Interviewer: The target is a bacterial anti-sigma factor antagonist: MEITQKEEKGIVCITIKGRLDGESSPAAGKVTRSILEAEKRLLLFDLSELEYLSSAGLRVILEAAKEVKLNEGKLVLCGLNKFVKEIFVTSGFDAVIPIADTIETGMALF

The starting nanobody, numbered sequentially along its chain, is: DVQLQESGGGSVQAGGSLTLSCTASGLTSDDYLTGWYRQAPGKERELIATILSDGFTFYKDSVQGRFIITRDNTGDNTKSTVTLQMNRLKPEDTAVYYCNTFDFSARRTTWGQGTRVTVSS

The predicted pose of the binder on its target:
Amino acid sequence: MEITQKEEKGIVCITIKGRLDGESSPAAGKVTRSILEAEKRLLLFDLSELEYLSSAGLRVILEAAKEVKLNEGKLVLCGLNKFVKEIFVTSGFDAVIPIADTIETGMALF
Amino acid sequence: DVQLQESGGGSVQAGGSLTLSCTASGLTSDDYLTGWYRQAPGKERELIATILSDGFTFYKDSVQGRFIITRDNTGDNTKSTVTLQMNRLKPEDTAVYYCNTFDFSARRTTWGQGTRVTVSS
């Protein structure tokens, strides 16, 4: 798993590549917690290169969404492949977290 | 195949409590979630609460603080019982309640049959 971040137009764009699973989730959680402790409120997850998501990985995303909501911010996901999108649709979390097709359409939701 | 058995629905006065149970058997991996959903007459099914395999919980705002989702995996790694303790019930909580399990490894969802909850004013 590789995780990177950059800030554009006041939005922290977090890119996750590979697998977000039980082994990689602690590292991803540390990055997202660090961003939230720096009081950033606008987050975009670019998941276009995310290949696999486990329950531990889903927790990282859900914790970030809860924290952002508590601080009156916004979290958007974009680029989900078919498998990862199915998890959100089937669980009903797509009604809780905005999902966009591309980083461009995701950025437009802020 | 995963099998779900729901129980605990019924009728109760406003302010009362009910406990719903969902027992999942036939789980083939440790990597799944269980959720409780409800559907009121004329409305779409909505997510109420989720518990992940590691014990992390998520609640819809309207039930936060009143409903408690917990898991008990006593002794059998292929069997799981998830309960939804519903407190301070309101007439707006009247619905058919469903449990659901999603297995991340198998990419498979399983729904329970539904259990009716009626809260009278």
């Amino acid at each position: 798993m590789e995780i990177t971040q950059k800030e554009e137009k006041g939005i922290v764009c977090i890119t996750i590549k590979g697998r977000l699973d039980g082994e990689s989730s602690p590292a991803a959680g540390k990055v997202t917690r660090s961003i939230l402790e720096a009081e950033k409120r606008l987050l975009l997850f670019d998941l276009s290169e995310l290949e696999y998501l486990s329950s531990a990985g889903l927790r990282v995303i859900l914790e970030a969404a809860k924290e952002v909501k508590l601080n009156e911010g916004k979290l958007v996901l974009c680029g989900l492949n078919k498998f990862v999108k199915e998890i959100f649709v089937t669980s009903g979390f797509d009604a809780v977290i905005p999902i966009a097709d591309t980083i461009e359409t995701g950025m437009a939701l802020f | 195949d995963v099998q779900l058995q729901e129980s605990g629905g019924g009728s109760v006065q406003a302010g009362g409590s009910l406990t719903l149970s969902c027992t999942a058997s036939g789980l083939t991996s440790d990597d799944y979630l269980t959720g409780w959903y409800r559907q009121a007459p004329g409305k779409e099914r909505e997510l109420i609460a989720t518990i992940l395999s590691d014990g992390f919980t998520f609640y819809k705002d309207s039930v936060q603080g009143r409903f408690i989702i917990t898991r008990d995996n006593t002794g059998d790694n292929t069997k799981s019982t998830v309960t939804l303790q519903m407190n301070r019930l309101k007439p707006e909580d009247t619905a058919v309640y469903y449990c659901n399990t999603f297995d991340f490894s198998a990419r498979r969802t399983t729904w329970g049959q539904g259990t009716r909850v009626t809260v009278s004013s």

Designer: Every structure and outcome here reflects how a prediction model sees the interface, and none is a laboratory measurement.

Interviewer: Take D31L+L52W+F56Y+F104Y in the binder. Asp31 hydrogen-bonds to target Tyr52 and Ser55, Leu52 touches Ser55 and Arg59, Phe56 covers Arg59, Leu62 and Glu63, and Phe104 rests against Ser54, Ser55 and Ile87.

Designer: Computed binding drops sharply, so the starting design remains the reference. Leu31 loses the hydrogen bonds, Trp52 reaches target Leu58 and Ile87, and Tyr56 leaves Leu62 and Glu63. The binder seems to shift, but no single mutation can be blamed.

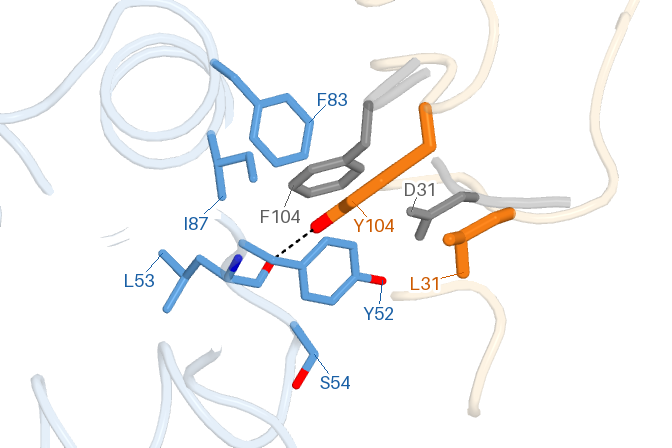
F104Y and D31L near target Tyr52 and Ile87, with the old binder laid onto the new pose, old side chains gray, new ones orange and target residues blue. In every panel, a dashed line is a polar contact in that particular model; a bond that most other predictions lack is treated as absent in the text.

Interviewer: What about F102Y? In CDR3, Phe102 lies against target Ile87.

Designer: It is predicted to stabilize the complex and becomes the reference. Tyr102 keeps the Ile87 contact. Its hydroxyl may suit a partly exposed spot, though no new contact explains the gain.

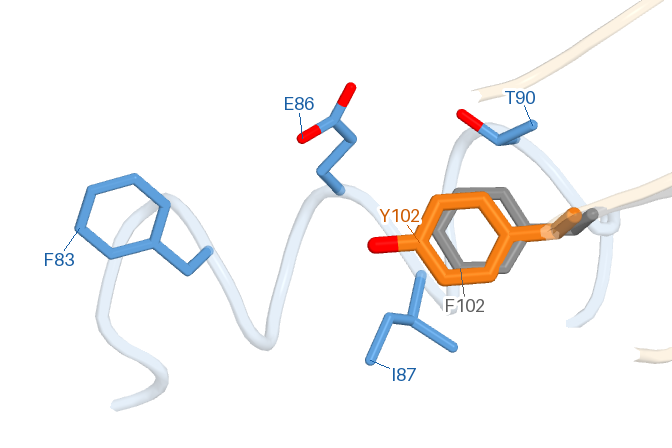
F102Y beside target Glu86, Ile87 and Thr90.

Interviewer: And L52T+S53T+F58V+F104Q? Leu52 touches target Arg59, Ser53 hydrogen-bonds to Ser55, Phe58 covers Phe93 and Val96, and Phe104 spans Leu53 to Ser55 plus Ile87.

Designer: Computed binding goes down. Gln104 hydrogen-bonds to target Leu53 and Ser55, but Thr53 loses its bond and Val58 misses Val96. The new polar contacts probably cannot repay the lost packing.

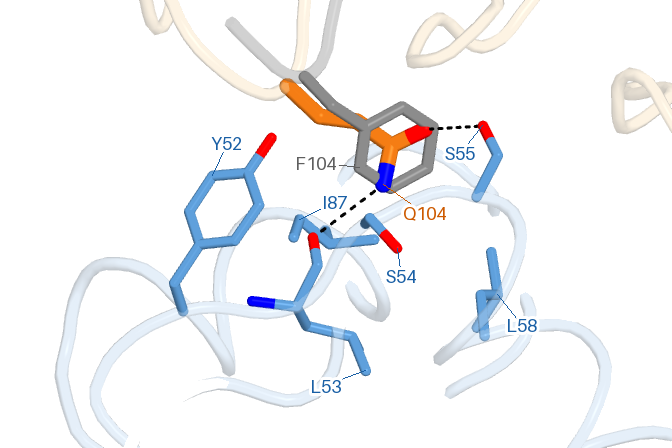
F104Q near target Leu53, Ser55 and Ile87.

Interviewer: How does L33M fare? In CDR1, Leu33 only grazes target Leu58 and Ser91.

Designer: The prediction hardly moves, and the reference stays. The longer methionine settles against target Leu58, apparently to little effect.

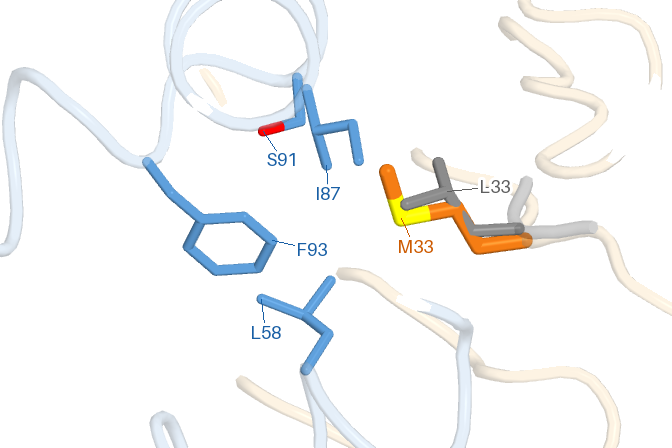
L33M beside target Leu58 and Ser91.

Interviewer: Consider Y32D+L52G+D54S+R107M. Tyr32 brushes target Ser55, Leu52 touches Arg59, Asp54 forms a salt bridge with Arg59, and Arg107 leans on Phe83.

Designer: Together they are predicted to destabilize the complex. Gly52 loses contact, Ser54 gives up the bridge, and Met107 scarcely reaches target Phe83. The binder's Phe56 also leaves Leu62 and Glu63, so several losses may add up.

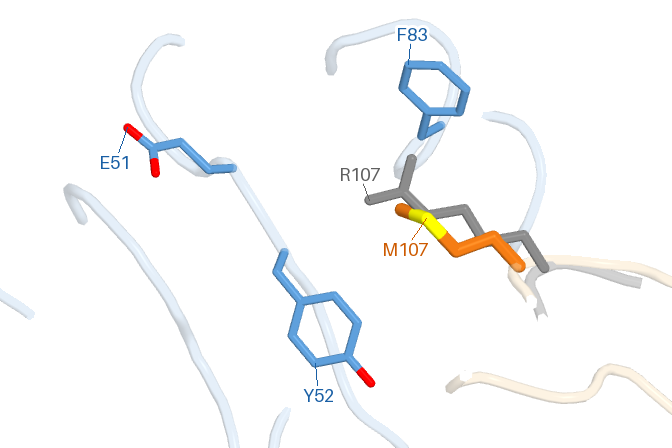
R107M near target Tyr52 and Phe83.

Interviewer: What does F104H do alone? The CDR3 phenyl ring sits against target Leu53, Ser54, Ser55 and Ile87.

Designer: Computed binding falls steeply. His104 keeps most of that packing and even hydrogen-bonds to the backbone of target Leu53 and Ser55. I infer that the site prefers a nonpolar ring, perhaps because burying polar atoms costs more than those bonds return.

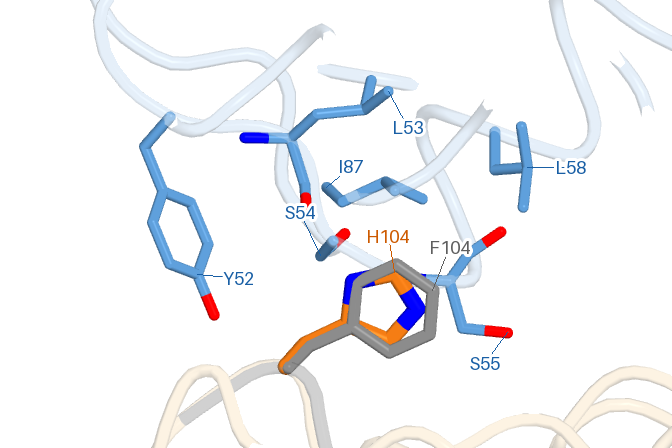
F104H among target Leu53, Ser54, Ser55 and Ile87.

Interviewer: Then comes D31G+F56T+F58I+T109S. Asp31 bonds to the backbone of target Ser55, Phe56 covers Arg59, Leu62 and Glu63, Phe58 covers Phe93 and Val96, and Thr109 touches Thr90.

Designer: The model predicts strong destabilization. Thr56 only skims the target helix, Ile58 keeps just Phe93, and Gly31 and Ser109 contribute little. Every side chain shrinks, which likely leaves too much surface uncovered.

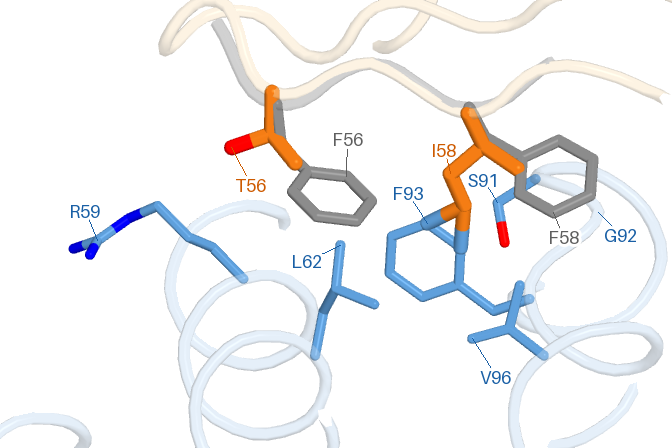
F58I and F56T near target Arg59, Leu62 and Phe93, with the old binder laid onto the new pose.

Interviewer: What happens with Y32N? Tyr32 makes only glancing contact with target Ser55.

Designer: Down goes computed binding. Asn32 is just as peripheral, while binder Thr109 leaves target Thr90 and binder Thr57 gains a backbone bond to Lys66. The contacts offer no clear explanation.

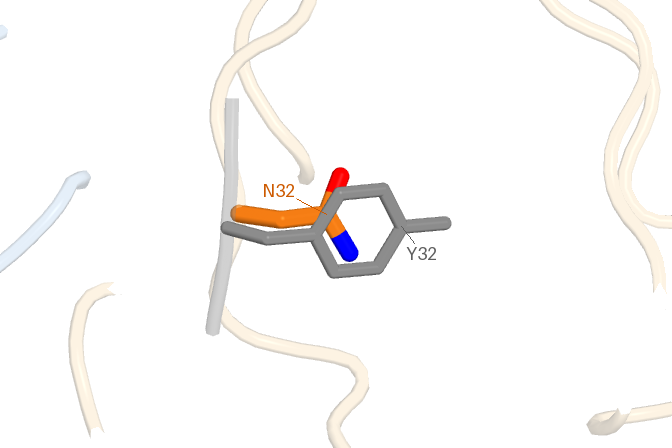
Y32N, with no target residue close enough to be drawn.

Interviewer: And Y32H+F56R+N100L+F104H? Tyr32 and Asn100 graze target Ser55 and Thr90, respectively, while Phe56 sits on the Arg59 helix and Phe104 by Ser55 and Ile87.

Designer: This is predicted to destabilize the complex severely. The model cannot place the binder reliably, so I cannot describe new contacts. F104H, costly alone, is a plausible contributor.

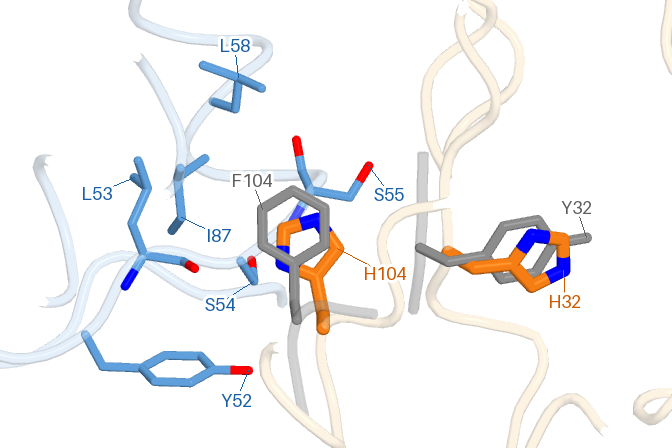
F104H and Y32H, with the variant laid onto the earlier design's pose near target Ser55 and Ile87.

Interviewer: How about Y32T+D54G+F56W+F104M? Tyr32 brushes target Ser55, Asp54 pairs with Arg59, Phe56 covers Arg59, Leu62 and Glu63, and Phe104 meets Leu53 to Ser55 and Ile87.

Designer: Computed binding goes far down. Trp56 extends to target Lys66, but the salt bridge disappears and binder Tyr37 releases Ser91. Met104 still touches Ile87, though a flexible chain may substitute poorly for a flat ring.

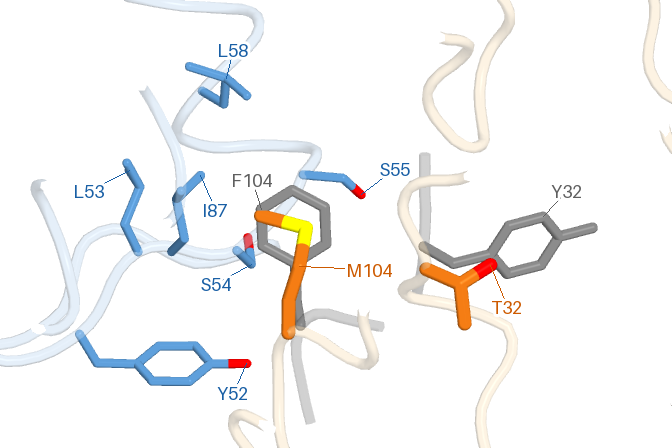
F104M and Y32T, with target Ser54, Ser55 and Ile87.

Interviewer: Take L33M+F56Y+F58W+S105R. Leu33 grazes target Leu58 and Ser91, Phe56 covers Arg59, Leu62 and Glu63, Phe58 covers Phe93 and Val96, and Ser105 brushes Tyr52.

Designer: Computed binding goes up, and this variant becomes the reference. Met33 reaches target Leu58, Tyr56 and Trp58 keep their predecessors' partners, and Arg105 stays peripheral. The broader tryptophan may cover the hydrophobic Phe93 and Val96 better, but its share is not isolated.

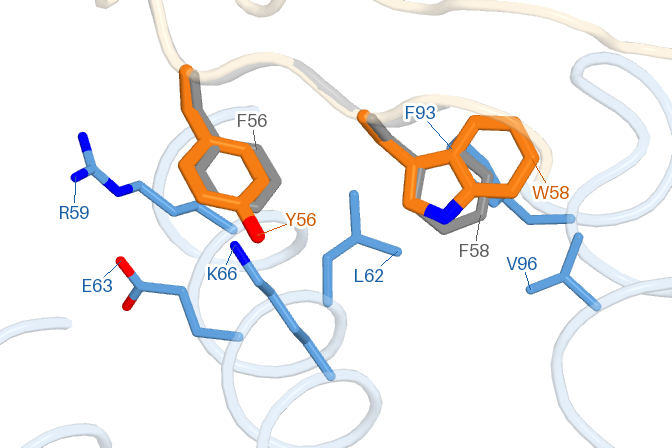
F56Y and F58W against target Arg59, Leu62, Phe93 and Val96.

Interviewer: What of Y56R? In CDR2, Tyr56 lies across target Arg59, Leu62 and Glu63.

Designer: A large destabilization is predicted. Arg56 forms a salt bridge with target Glu63, but loses Leu62 and brings a positive charge close to Arg59. Repulsion and lost ring packing probably outweigh the bridge.

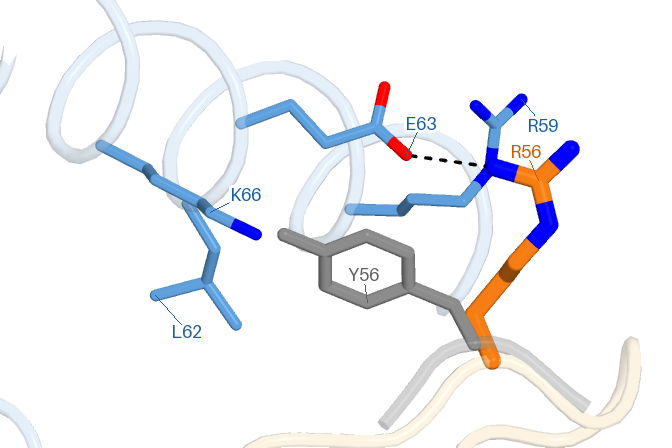
Y56R near target Arg59, Leu62 and Glu63.

Interviewer: And L52I+S53K+Y102F+F104Y? Leu52 touches target Arg59, Ser53 hydrogen-bonds to Ser55, and both Tyr102 and Phe104 contact Ile87.

Designer: Computed binding plunges. Ile52 and both rings keep their partners, but Lys53 loses the bonds to target Ser55. That loss, undoing the favorable F102Y, and adding a hydroxyl at 104 could each contribute.

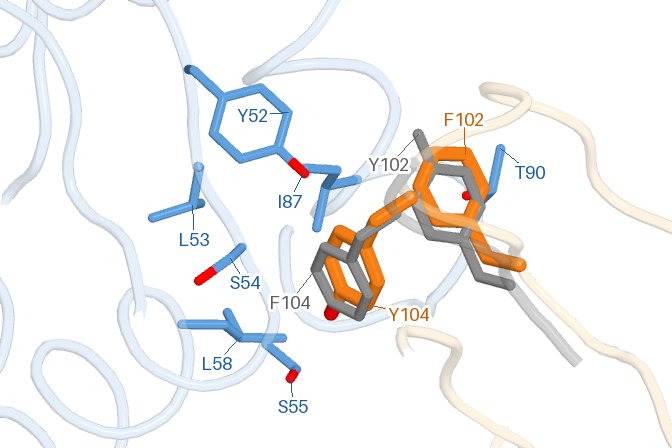
F104Y and Y102F near target Ser55, Ile87 and Thr90.

Interviewer: What about F104N? Here Phe104 rests on target Ser54, Ser55 and Ile87.

Designer: It is predicted to destabilize the complex. Asn104 hydrogen-bonds to the backbone of target Leu53 but gives up the ring's packing. As with histidine, a polar bond seems a poor trade here.

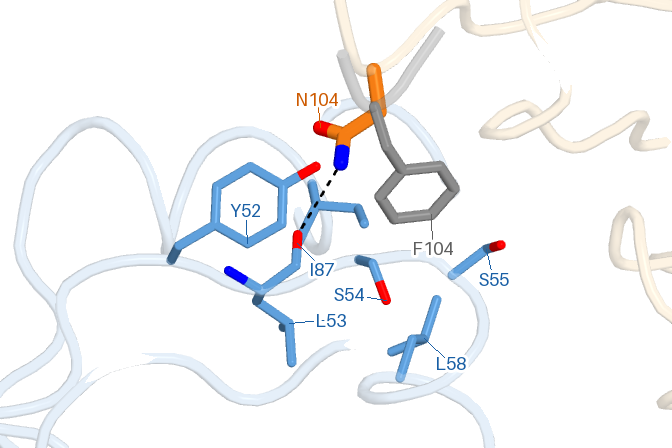
F104N near target Leu53, Ser55 and Ile87.

Interviewer: Suppose we reverse an earlier mutation with Y56F. Tyr56 covers target Arg59, Leu62 and Glu63.

Designer: Computed binding holds steady, and the reference keeps tyrosine. Phe56 touches the same residues, suggesting that the ring matters and the hydroxyl does not. With L33M also neutral alone, F58W or S105R more likely drove the earlier gain.

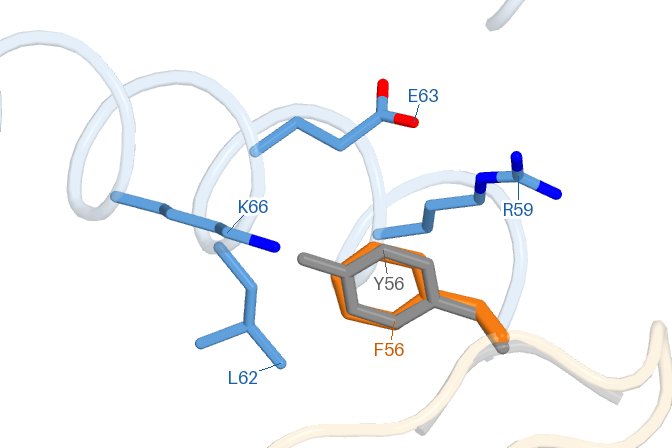
Y56F against target Arg59, Leu62 and Glu63.

Interviewer: How does D54R fare? In CDR2, Asp54 forms a salt bridge with target Arg59.

Designer: Predicted stability is essentially unchanged, so the reference stands. Arg54 has no lasting target contact, and binder Asp31 gains a hydrogen bond to Ser55. The bridge appears dispensable, perhaps because the arginine can turn toward solvent.

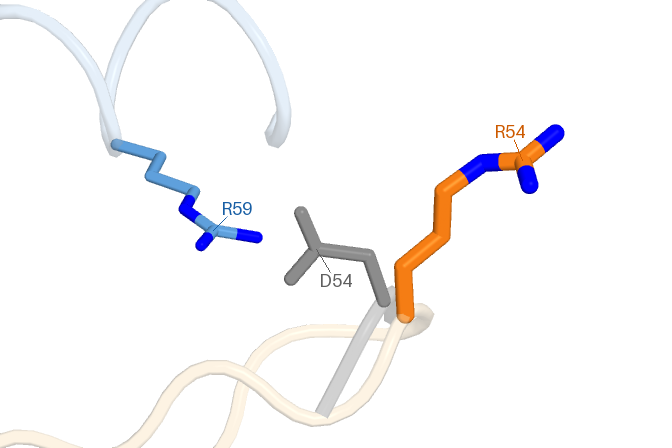
D54R near target Arg59.

Interviewer: Consider L52G+D54N+Y56F+F104L. Leu52, Asp54 and Tyr56 all touch target Arg59, while Phe104 meets Ser54, Ser55 and Ile87.

Designer: Computed binding drops heavily, and no trustworthy arrangement of the complex emerges. Since Y56F and a charge reversal at 54 are each tolerated, I suspect L52G, F104L or both.

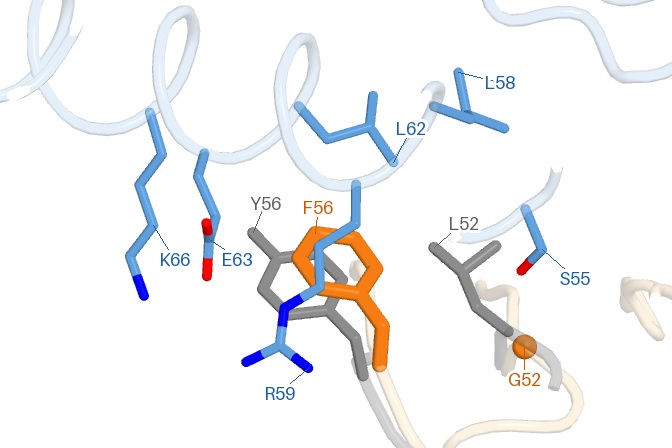
Y56F and L52G, with the variant laid onto the earlier design's pose near target Arg59 and Leu62.

Interviewer: And D30S+Y32N+M33Y+T109V? Asp30 has no stable contact, Tyr32 brushes target Ser55, Met33 touches Leu58, and Thr109 touches Thr90.

Designer: The prediction stays level, and the reference is kept. Tyr33 trades target Leu58 for packing and a backbone hydrogen bond at Ser91, while Val109 retains Thr90. Binder Tyr37 and Asn100 gain bonds to the Thr90 backbone. These may offset Y32N, which was unfavorable alone.

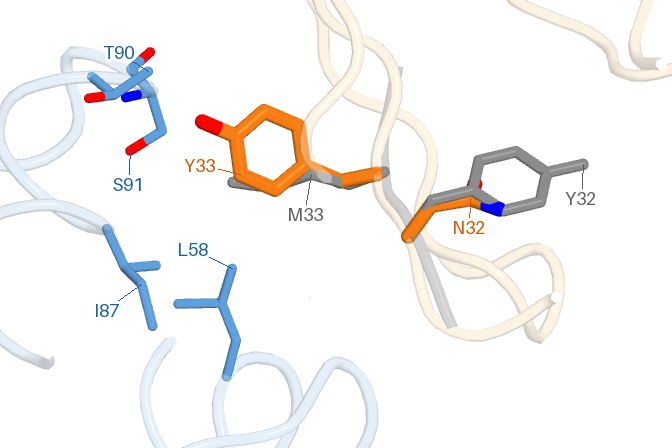
M33Y and Y32N, with target Leu58, Thr90 and Ser91.

Interviewer: What about D31L+T50I+S53Y+T109Y? Asp31 and Ser53 hydrogen-bond to target Ser55, Thr50 touches Phe93, and Thr109 touches Thr90.

Designer: They are predicted to destabilize the complex greatly. Ile50 keeps target Phe93 and Tyr109 bonds to the Ile87 backbone, but Leu31 loses contact and Tyr53 bonds only through its own backbone. Losing the small polar partners of Ser55 is a likely cause.

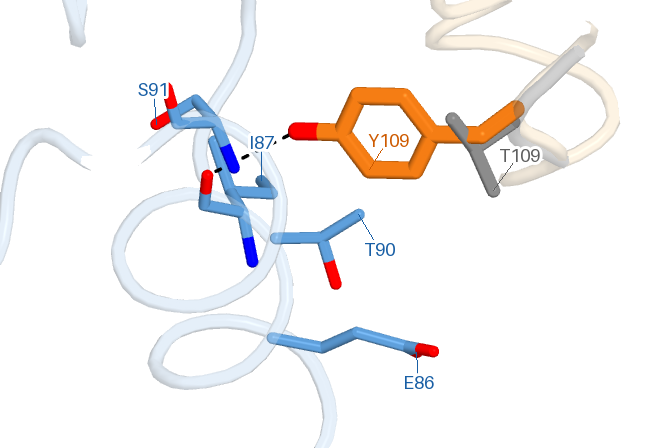
T109Y near target Ile87 and Thr90.

Interviewer: Which design comes out best overall?

Designer: The one carrying L33M+F56Y+F58W+F102Y+S105R, which has a confidently modelled interface and better computed binding than the start: DVQLQESGGGSVQAGGSLTLSCTASGLTSDDYMTGWYRQAPGKERELIATILSDGYTWYKDSVQGRFIITRDNTGDNTKSTVTLQMNRLKPEDTAVYYCNTYDFRARRTTWGQGTRVTVSS

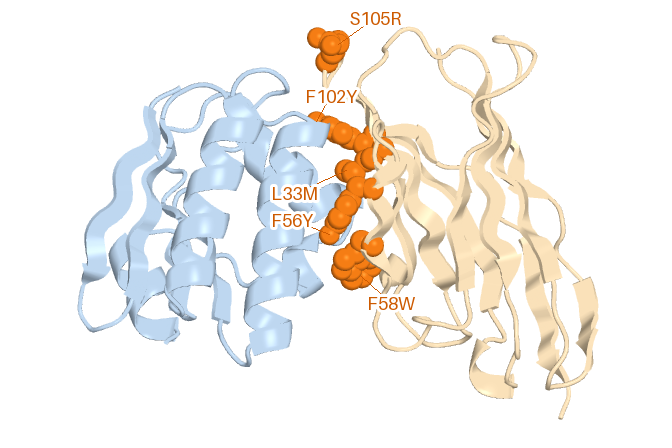
The whole final complex, with the target pale blue, the binder pale orange and side chains that differ from the start as orange spheres.

Interviewer: So what does this target want from a binder?

Designer: The predictions favor aromatic rings along its helices. Binder position 104 wants phenylalanine against target Ser54, Ser55 and Ile87, and 102 prefers tyrosine beside Ile87. Position 56 takes phenylalanine or tyrosine over Arg59, Leu62 and Glu63. Position 58 seems to suit a large ring over Phe93 and Val96.

Around those, the favored designs keep Asp31 and Ser53 bonded to target Ser55, Leu52 against Arg59, and framework Tyr37 on Ser91, though none is tested alone. Positions 33 and 54 look more forgiving. The predictions argue against arginine at 56, shrinking the rings, or exchanging the packing of Phe104 for hydrogen bonds.